# Fitting a minibinder to a PaaI family thioesterase

The starting design is a 66-residue minibinder that rests its second and third helices, and the loop between them, against a PaaI family thioesterase from a Solirubrobacterales bacterium. Every structure and binding verdict here is predicted from a modeled interface, not measured.

Target: MSSARNGWGSPRTKTVRWYDPAIAKASAVTMPGREFLQAIIDGRVPPPPFAQLTGAELVSVGDGVAVFRCAPDESTYNPLGLVHGGVLCTLLDSAAGCAVHSQLPAGVGFSSIEIKVSFLRPANGATLEIEGRSLQVGRQIAFAEAHARTVDGKLVGHATTSLALLRPSQPE

Starting binder: VNLTKRERRAAAREARAIVLRVAKRYGEPIPPNILYGLMFYAAQGDPDLIPYIARAVEGYFERKRQ

Predicted structure:
Amino acid sequence: MSSARNGWGSPRTKTVRWYDPAIAKASAVTMPGREFLQAIIDGRVPPPPFAQLTGAELVSVGDGVAVFRCAPDESTYNPLGLVHGGVLCTLLDSAAGCAVHSQLPAGVGFSSIEIKVSFLRPANGATLEIEGRSLQVGRQIAFAEAHARTVDGKLVGHATTSLALLRPSQPE
Amino acid sequence: VNLTKRERRAAAREARAIVLRVAKRYGEPIPPNILYGLMFYAAQGDPDLIPYIARAVEGYFERKRQ
């Protein structure tokens, strides 16, 4: 065992730090979704832990639009040294979800029902811009899409998704 | 975490009590969607939420006054 690992060199390490997710969750319930997402951008609300893990940063939010930026590091690589498809799925899902969230009033939550991702070009650690767009926000279900591009405009991935909306009412 | 029906009701009651206590201090009603949202998520078995409810509701009123 140890001799098989002698040629590997020292392991690499990454430190990831995050605040208690319940802090942001409590704030999110008290804010319209667009205001909450803007508070994350402005540093008034802690970012979600996944953003710290992946290096993703929410950089803008509009009416039904959200944009992330991410330069995935080598800790996200698959065995071939490319950004793992699951990381792209995570980024696309987050951008689409935030786009829908930007159109929800305070107290309304959501969760993904399904997501379909197409991997259109390998990601090699270059900076990605991930844009989510809300397509329709119904009473019970919302639809969204997202795409990931390199900063020079090459399409890396695309997703479509549907989301369940959670509209709490007075408990019985 | 899986809460029993009794535990879910207790968490919702605790969340409600905190929200209403803060709202009374500010002298303003809390929107029902915020109240029911905080009660709902407390009852979903998110035990870390309850300690942060008071500060989140204070933040809501502080933002409203700006």

The binder covers a target helix around Ala26 and reaches loops near Ala106 and Pro168. Each mutant is compared with the template, the best design so far, initially this one.

## 1. Ile34Leu

Problem: Binder Ile34 lies against target Thr30 and Ala106. What does its isomer leucine do?

Solution: The mutant ranks far lower, with no reliable placement. The fit may depend on where the side chain branches.

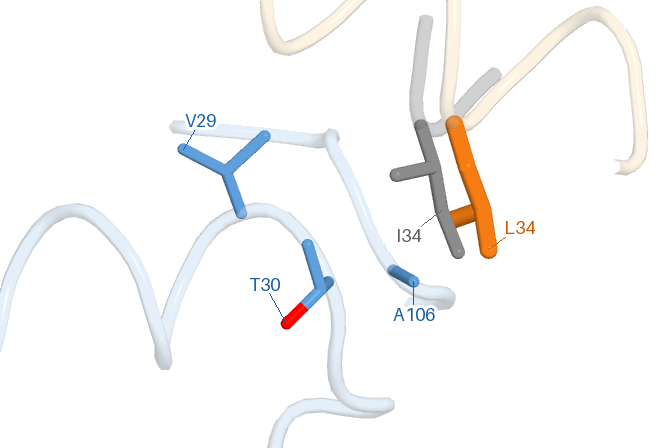
Ile34Leu near target Val29, Thr30 and Ala106, with the old side chain gray, the new one orange and target residues blue. Only one of the repeated predictions is pictured each time, with dashes for its possible hydrogen bonds; the text follows the consensus of the predictions, so the two can differ.

## 2. Tyr41Asn

Problem: Binder Tyr41 contacts target Lys25 and Val29. How does the smaller asparagine fare?

Solution: Predicted binding is essentially unchanged, and the template stays. Asn41 keeps only Lys25, and binder Met39 loses target Pro171, so the ring seems dispensable here.

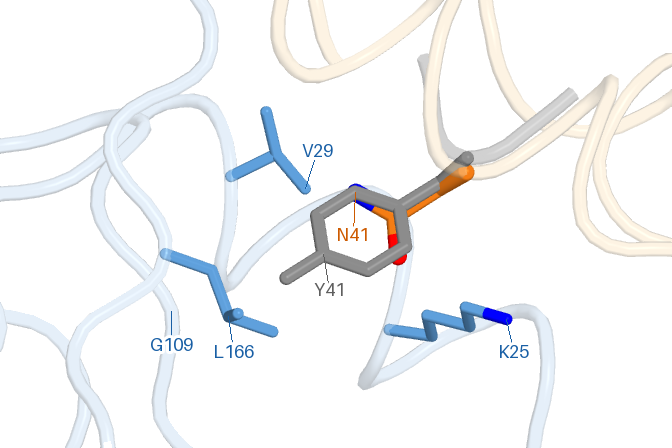
Tyr41Asn near target Lys25 and Val29.

## 3. Tyr52Phe

Problem: Binder Tyr52 touches target Asp20, Ala22 and Ile23, hydrogen-bonding to Asp20. What happens without its hydroxyl?

Solution: This is a much poorer predicted binder, with no dependable pose. The bond to Asp20 probably anchors the third helix.

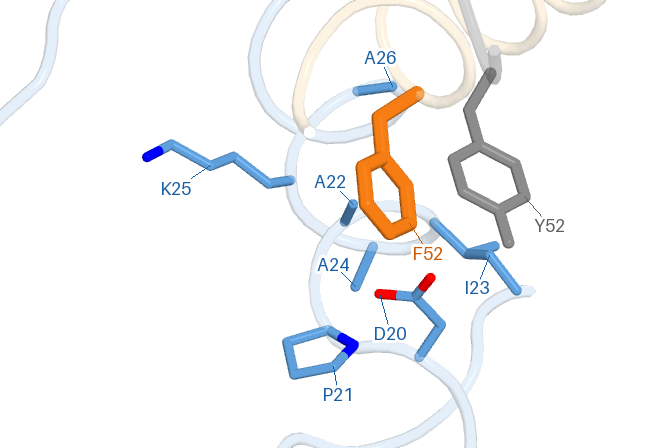
Tyr52Phe, overlaid on the template's pose, near target Asp20, Ala22 and Ile23.

## 4. Gly37Arg

Problem: Binder Gly37 only grazes target Val29, Gly107 and Pro168. What does arginine bring?

Solution: The swap is expected to hurt badly, leaving the placement uncertain. A bulky charged group may be hard to bury in this largely nonpolar spot.

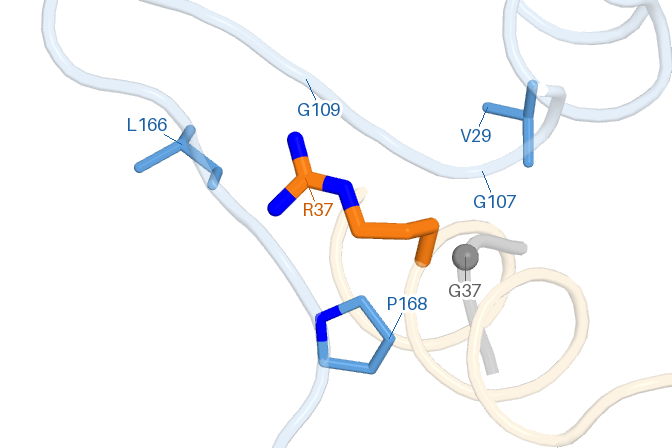
Gly37Arg near target Val29, Gly107 and Pro168.

## 5. Ala56Gly

Problem: Binder Ala56 rests on target Ala26. What follows from removing its methyl group?

Solution: The mutant ranks far lower and cannot be placed reliably. Glycine likely gives up a snug contact and loosens the helix.

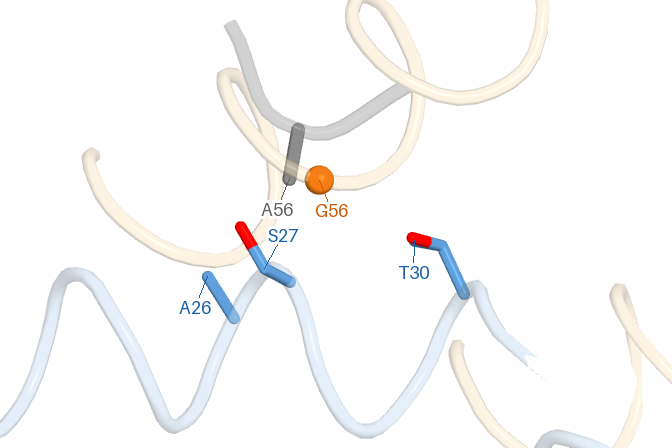
Ala56Gly, overlaid on the template's pose, near target Ala26.

## 6. Asn33Phe, Leu49Met, Arg63Leu

Problem: Binder Asn33 hydrogen-bonds to the backbone of target Ala106, while Leu49 touches target Lys25 and Ala26. Binder Arg63 hydrogen-bonds to target Thr30, contacts Met31 and forms a salt bridge with Glu35. How do three nonpolar replacements fare?

Solution: Together they underperform severely in silico, and no trustworthy pose emerges. Lost polar links are a plausible cause, but no single swap can be blamed.

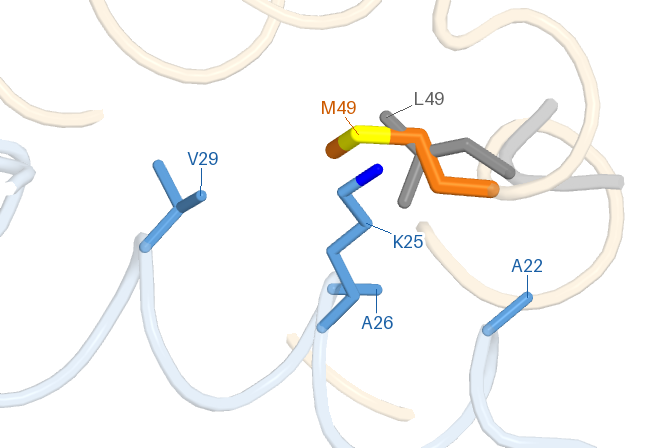
Leu49Met near target Lys25 and Ala26.

## 7. Leu38Trp

Problem: Binder Leu38 leans on target Val29. What does tryptophan do here?

Solution: It is predicted to diminish binding sharply, and the pose becomes uncertain. The double ring may be too large.

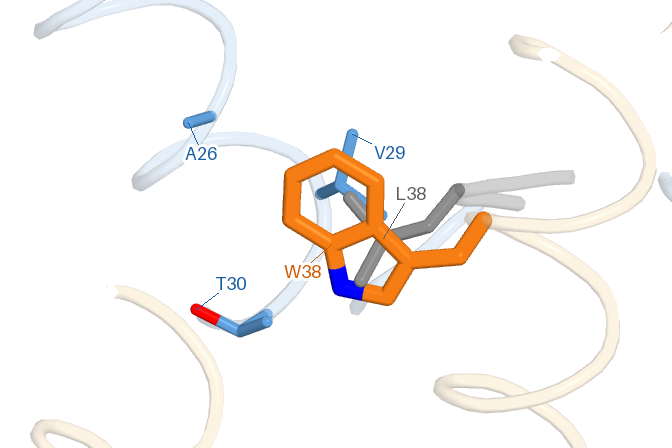
Leu38Trp near target Ala26, Val29 and Thr30.

## 8. Leu38Phe

Problem: Binder Leu38 again starts against target Val29. What about phenylalanine?

Solution: The mutant is a better predicted binder and becomes the template. Phe38 spans target Ala26, Val29 and Thr30, so a single ring seems to fit this shallow surface. Binder Tyr41 gains a hydrogen bond to the backbone of target Gly109, and binder Tyr60 meets target Thr30, although binder Ile34 loses target Ala106.

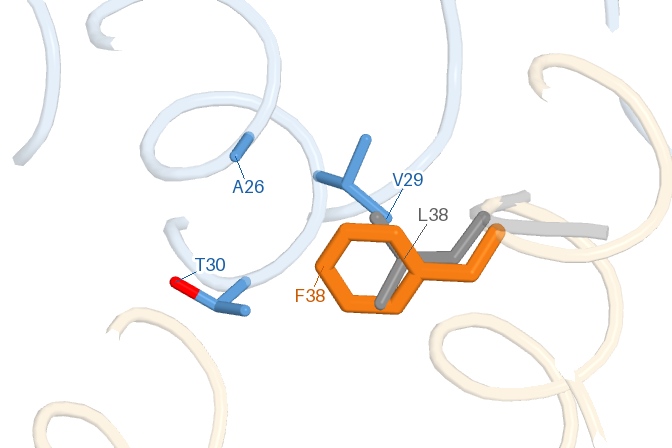
Leu38Phe near target Ala26, Val29 and Thr30.

## 9. Asn33Pro, Tyr41Glu, Arg63Lys

Problem: Binder Asn33 bonds to target Ala106, and Arg63 engages target Thr30, Met31 and Glu35. Binder Tyr41 now touches target Lys25, Val29 and Pro168, hydrogen-bonding to the backbones of Gly107 and Gly109. What comes of swapping all three?

Solution: The mutant ranks far lower, without a credible pose. Proline cannot donate a hydrogen bond, glutamate adds charge and lysine has fewer donors than arginine, but their effects cannot be separated.

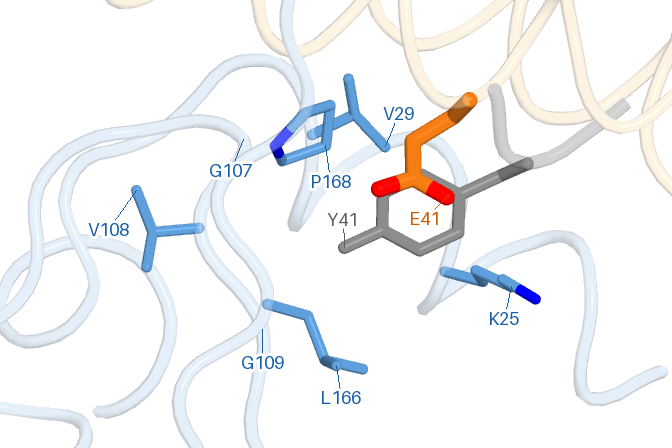
Tyr41Glu, overlaid on the template's pose, near target Lys25, Val29 and Gly109.

## 10. Tyr36Phe

Problem: Binder Tyr36 lies along target Ser169 and Gln170, hydrogen-bonding to the latter. How does phenylalanine compare?

Solution: It is expected to hurt greatly, and the binder's position becomes doubtful. The hydroxyl probably helps secure this target loop.

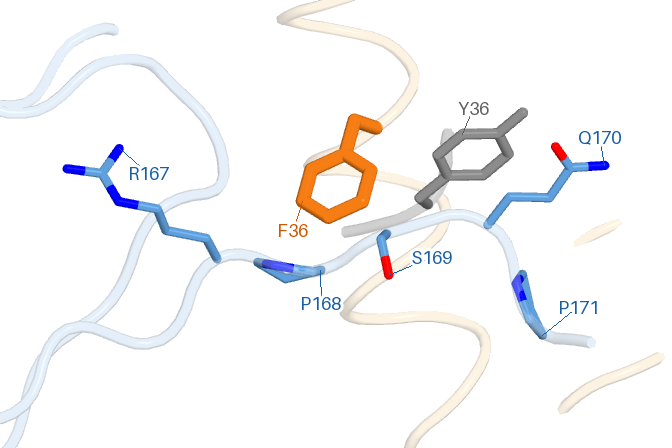
Tyr36Phe, overlaid on the template's pose, near target Ser169 and Gln170.

## 11. Phe40Tyr, Asp46Glu, Leu49Ile

Problem: Binder Phe40 contacts target Pro168, Asp46 forms a salt bridge with target Lys25, and Leu49 touches target Lys25 and Ala26. What do three conservative swaps do?

Solution: The mutant outperforms the template in silico and replaces it. Tyr40 keeps Pro168, Glu46 only brushes Lys25, and Ile49 meets Ala22 and Lys25. Binder Pro47 settles against target Pro21, Ala22 and Lys25, while binder Tyr41 loses its bond to target Gly109. A better-seated loop may explain the gain, though no one swap can be credited.

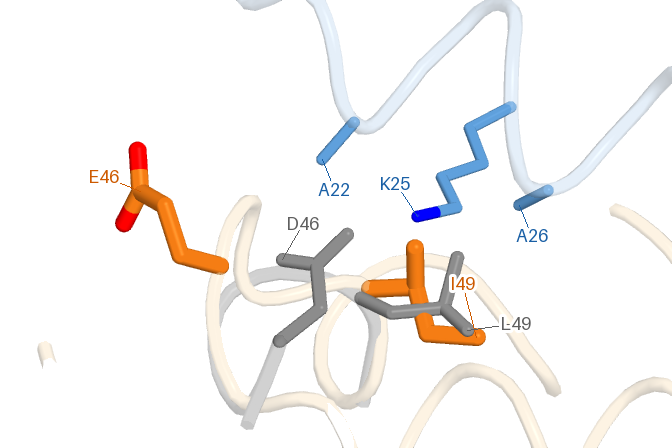
Leu49Ile and Asp46Glu near target Ala22, Lys25 and Ala26.

## 12. Asp48Glu

Problem: Binder Asp48 just skims target Ala22. What does a longer acid change?

Solution: This is a poorer predicted binder. Glu48 still only skims Ala22, and binder Ile49 gains target Ala26, but binder Pro47 loses its hold on the target. Aspartate may support the loop's shape.

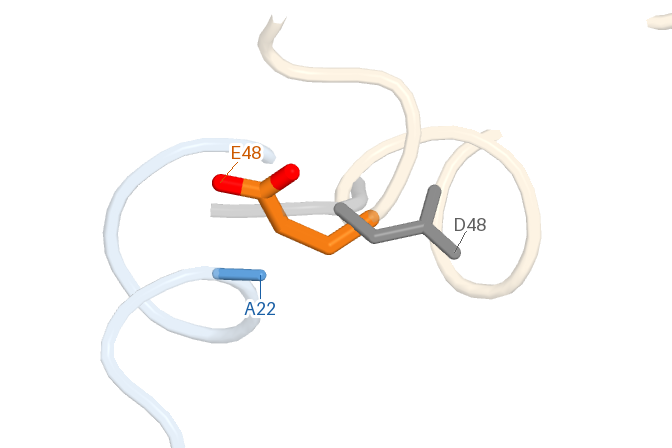
Asp48Glu near target Ala22.

## 13. Phe38Lys

Problem: Binder Phe38 covers target Ala26, Val29 and Thr30. How does lysine fare?

Solution: Predicted binding falls steeply, with no reliable pose. This patch likely offers nothing to offset a buried charge.

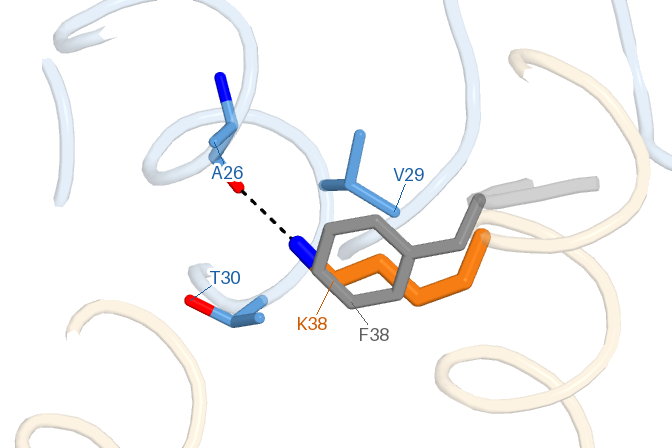
Phe38Lys near target Ala26, Val29 and Thr30.

## 14. Gly37Met

Problem: Binder Gly37 makes only glancing contact with target Val29 and Pro168. What does methionine do?

Solution: The swap is predicted to boost binding and joins the template. Met37 nestles among target Val29, Gly107, Val108, Leu166 and Pro168. Flexible and uncharged, it apparently fills a hollow that does not suit arginine.

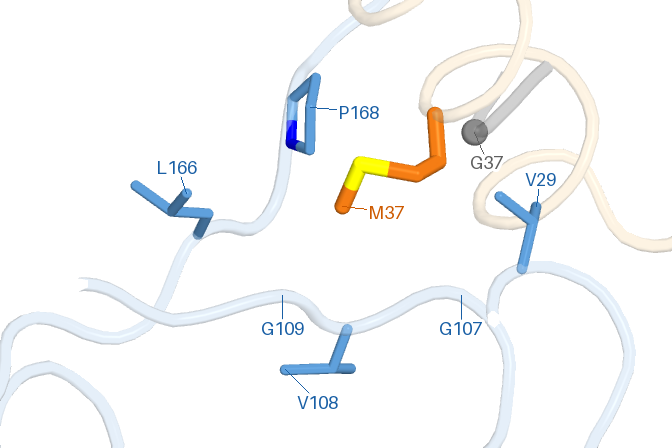
Gly37Met near target Val29, Gly107, Val108, Leu166 and Pro168.

## 15. Ala56Ile

Problem: Binder Ala56 sits against target Ala26. What happens with the larger isoleucine?

Solution: The mutant ranks lower. Ile56 touches target Ala26, Ser27 and Thr30, and binder Ile49 gains Ala26, but binder Arg63 loses its bond to the Thr30 backbone and its salt bridge with target Glu35. Extra bulk may nudge the helix away.

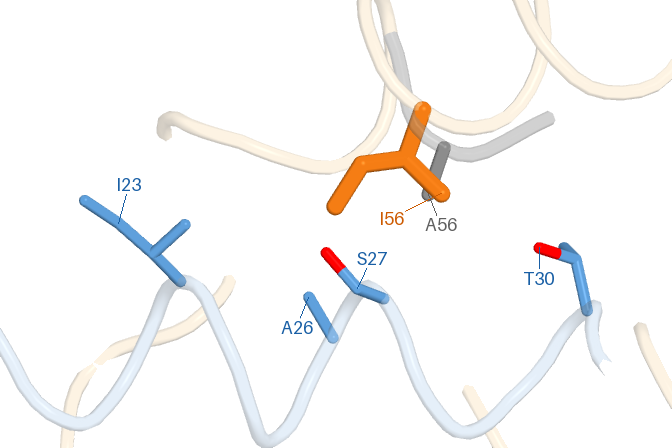
Ala56Ile near target Ala26, Ser27 and Thr30.

## 16. Phe38Met

Problem: Binder Phe38 lies across target Ala26, Val29 and Thr30. How does methionine compare?

Solution: The two rank about level, and Phe38 stays. Met38 touches only Val29, so contacts alone do not explain the preferences here.

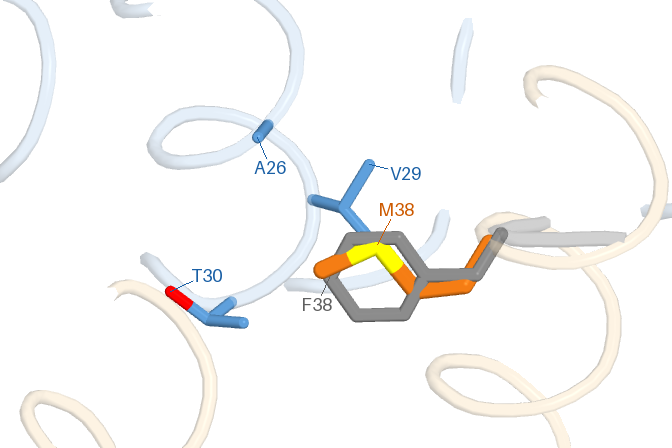
Phe38Met near target Ala26, Val29 and Thr30.

## What this target wants

The best design carries Gly37Met, Leu38Phe, Phe40Tyr, Asp46Glu and Leu49Ile. It is a far better predicted binder than the start, with a confidently modeled interface.

Final binder: VNLTKRERRAAAREARAIVLRVAKRYGEPIPPNILYMFMYYAAQGEPDIIPYIARAVEGYFERKRQ

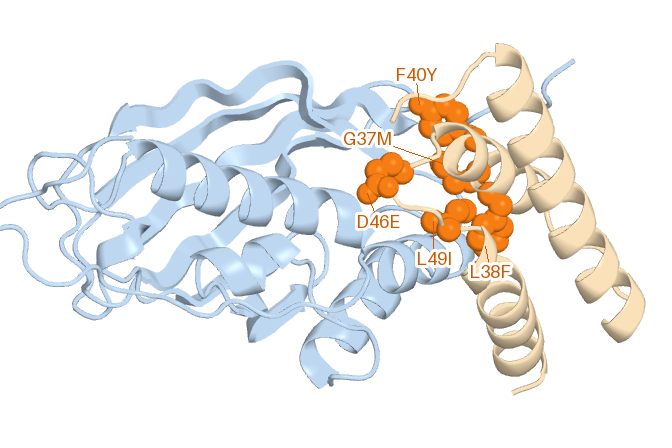
The final complex, with the target pale blue, the binder pale orange and side chains that differ from the start as orange spheres.

The predictions favor a nonpolar center around target Val29 and Thr30: isoleucine at binder position 34, methionine at 37, and phenylalanine or methionine at 38. Opposite target Ala26, position 56 does best with alanine.

Around that center, they favor binder Tyr36 and Tyr52, hydrogen-bonded to target Gln170 and Asp20. Binder Asn33 and Arg63 look worth keeping, though neither is tested alone. Tyr40, Glu46 and Ile49 are favored as a set, with Asp48 retained, while position 41 tolerates asparagine in the starting design.

The predictions disfavor positive charge at 37 or 38, tryptophan at 38, leucine at 34, glutamate at 48, glycine or isoleucine at 56, and loss of the hydroxyl at 36 or 52.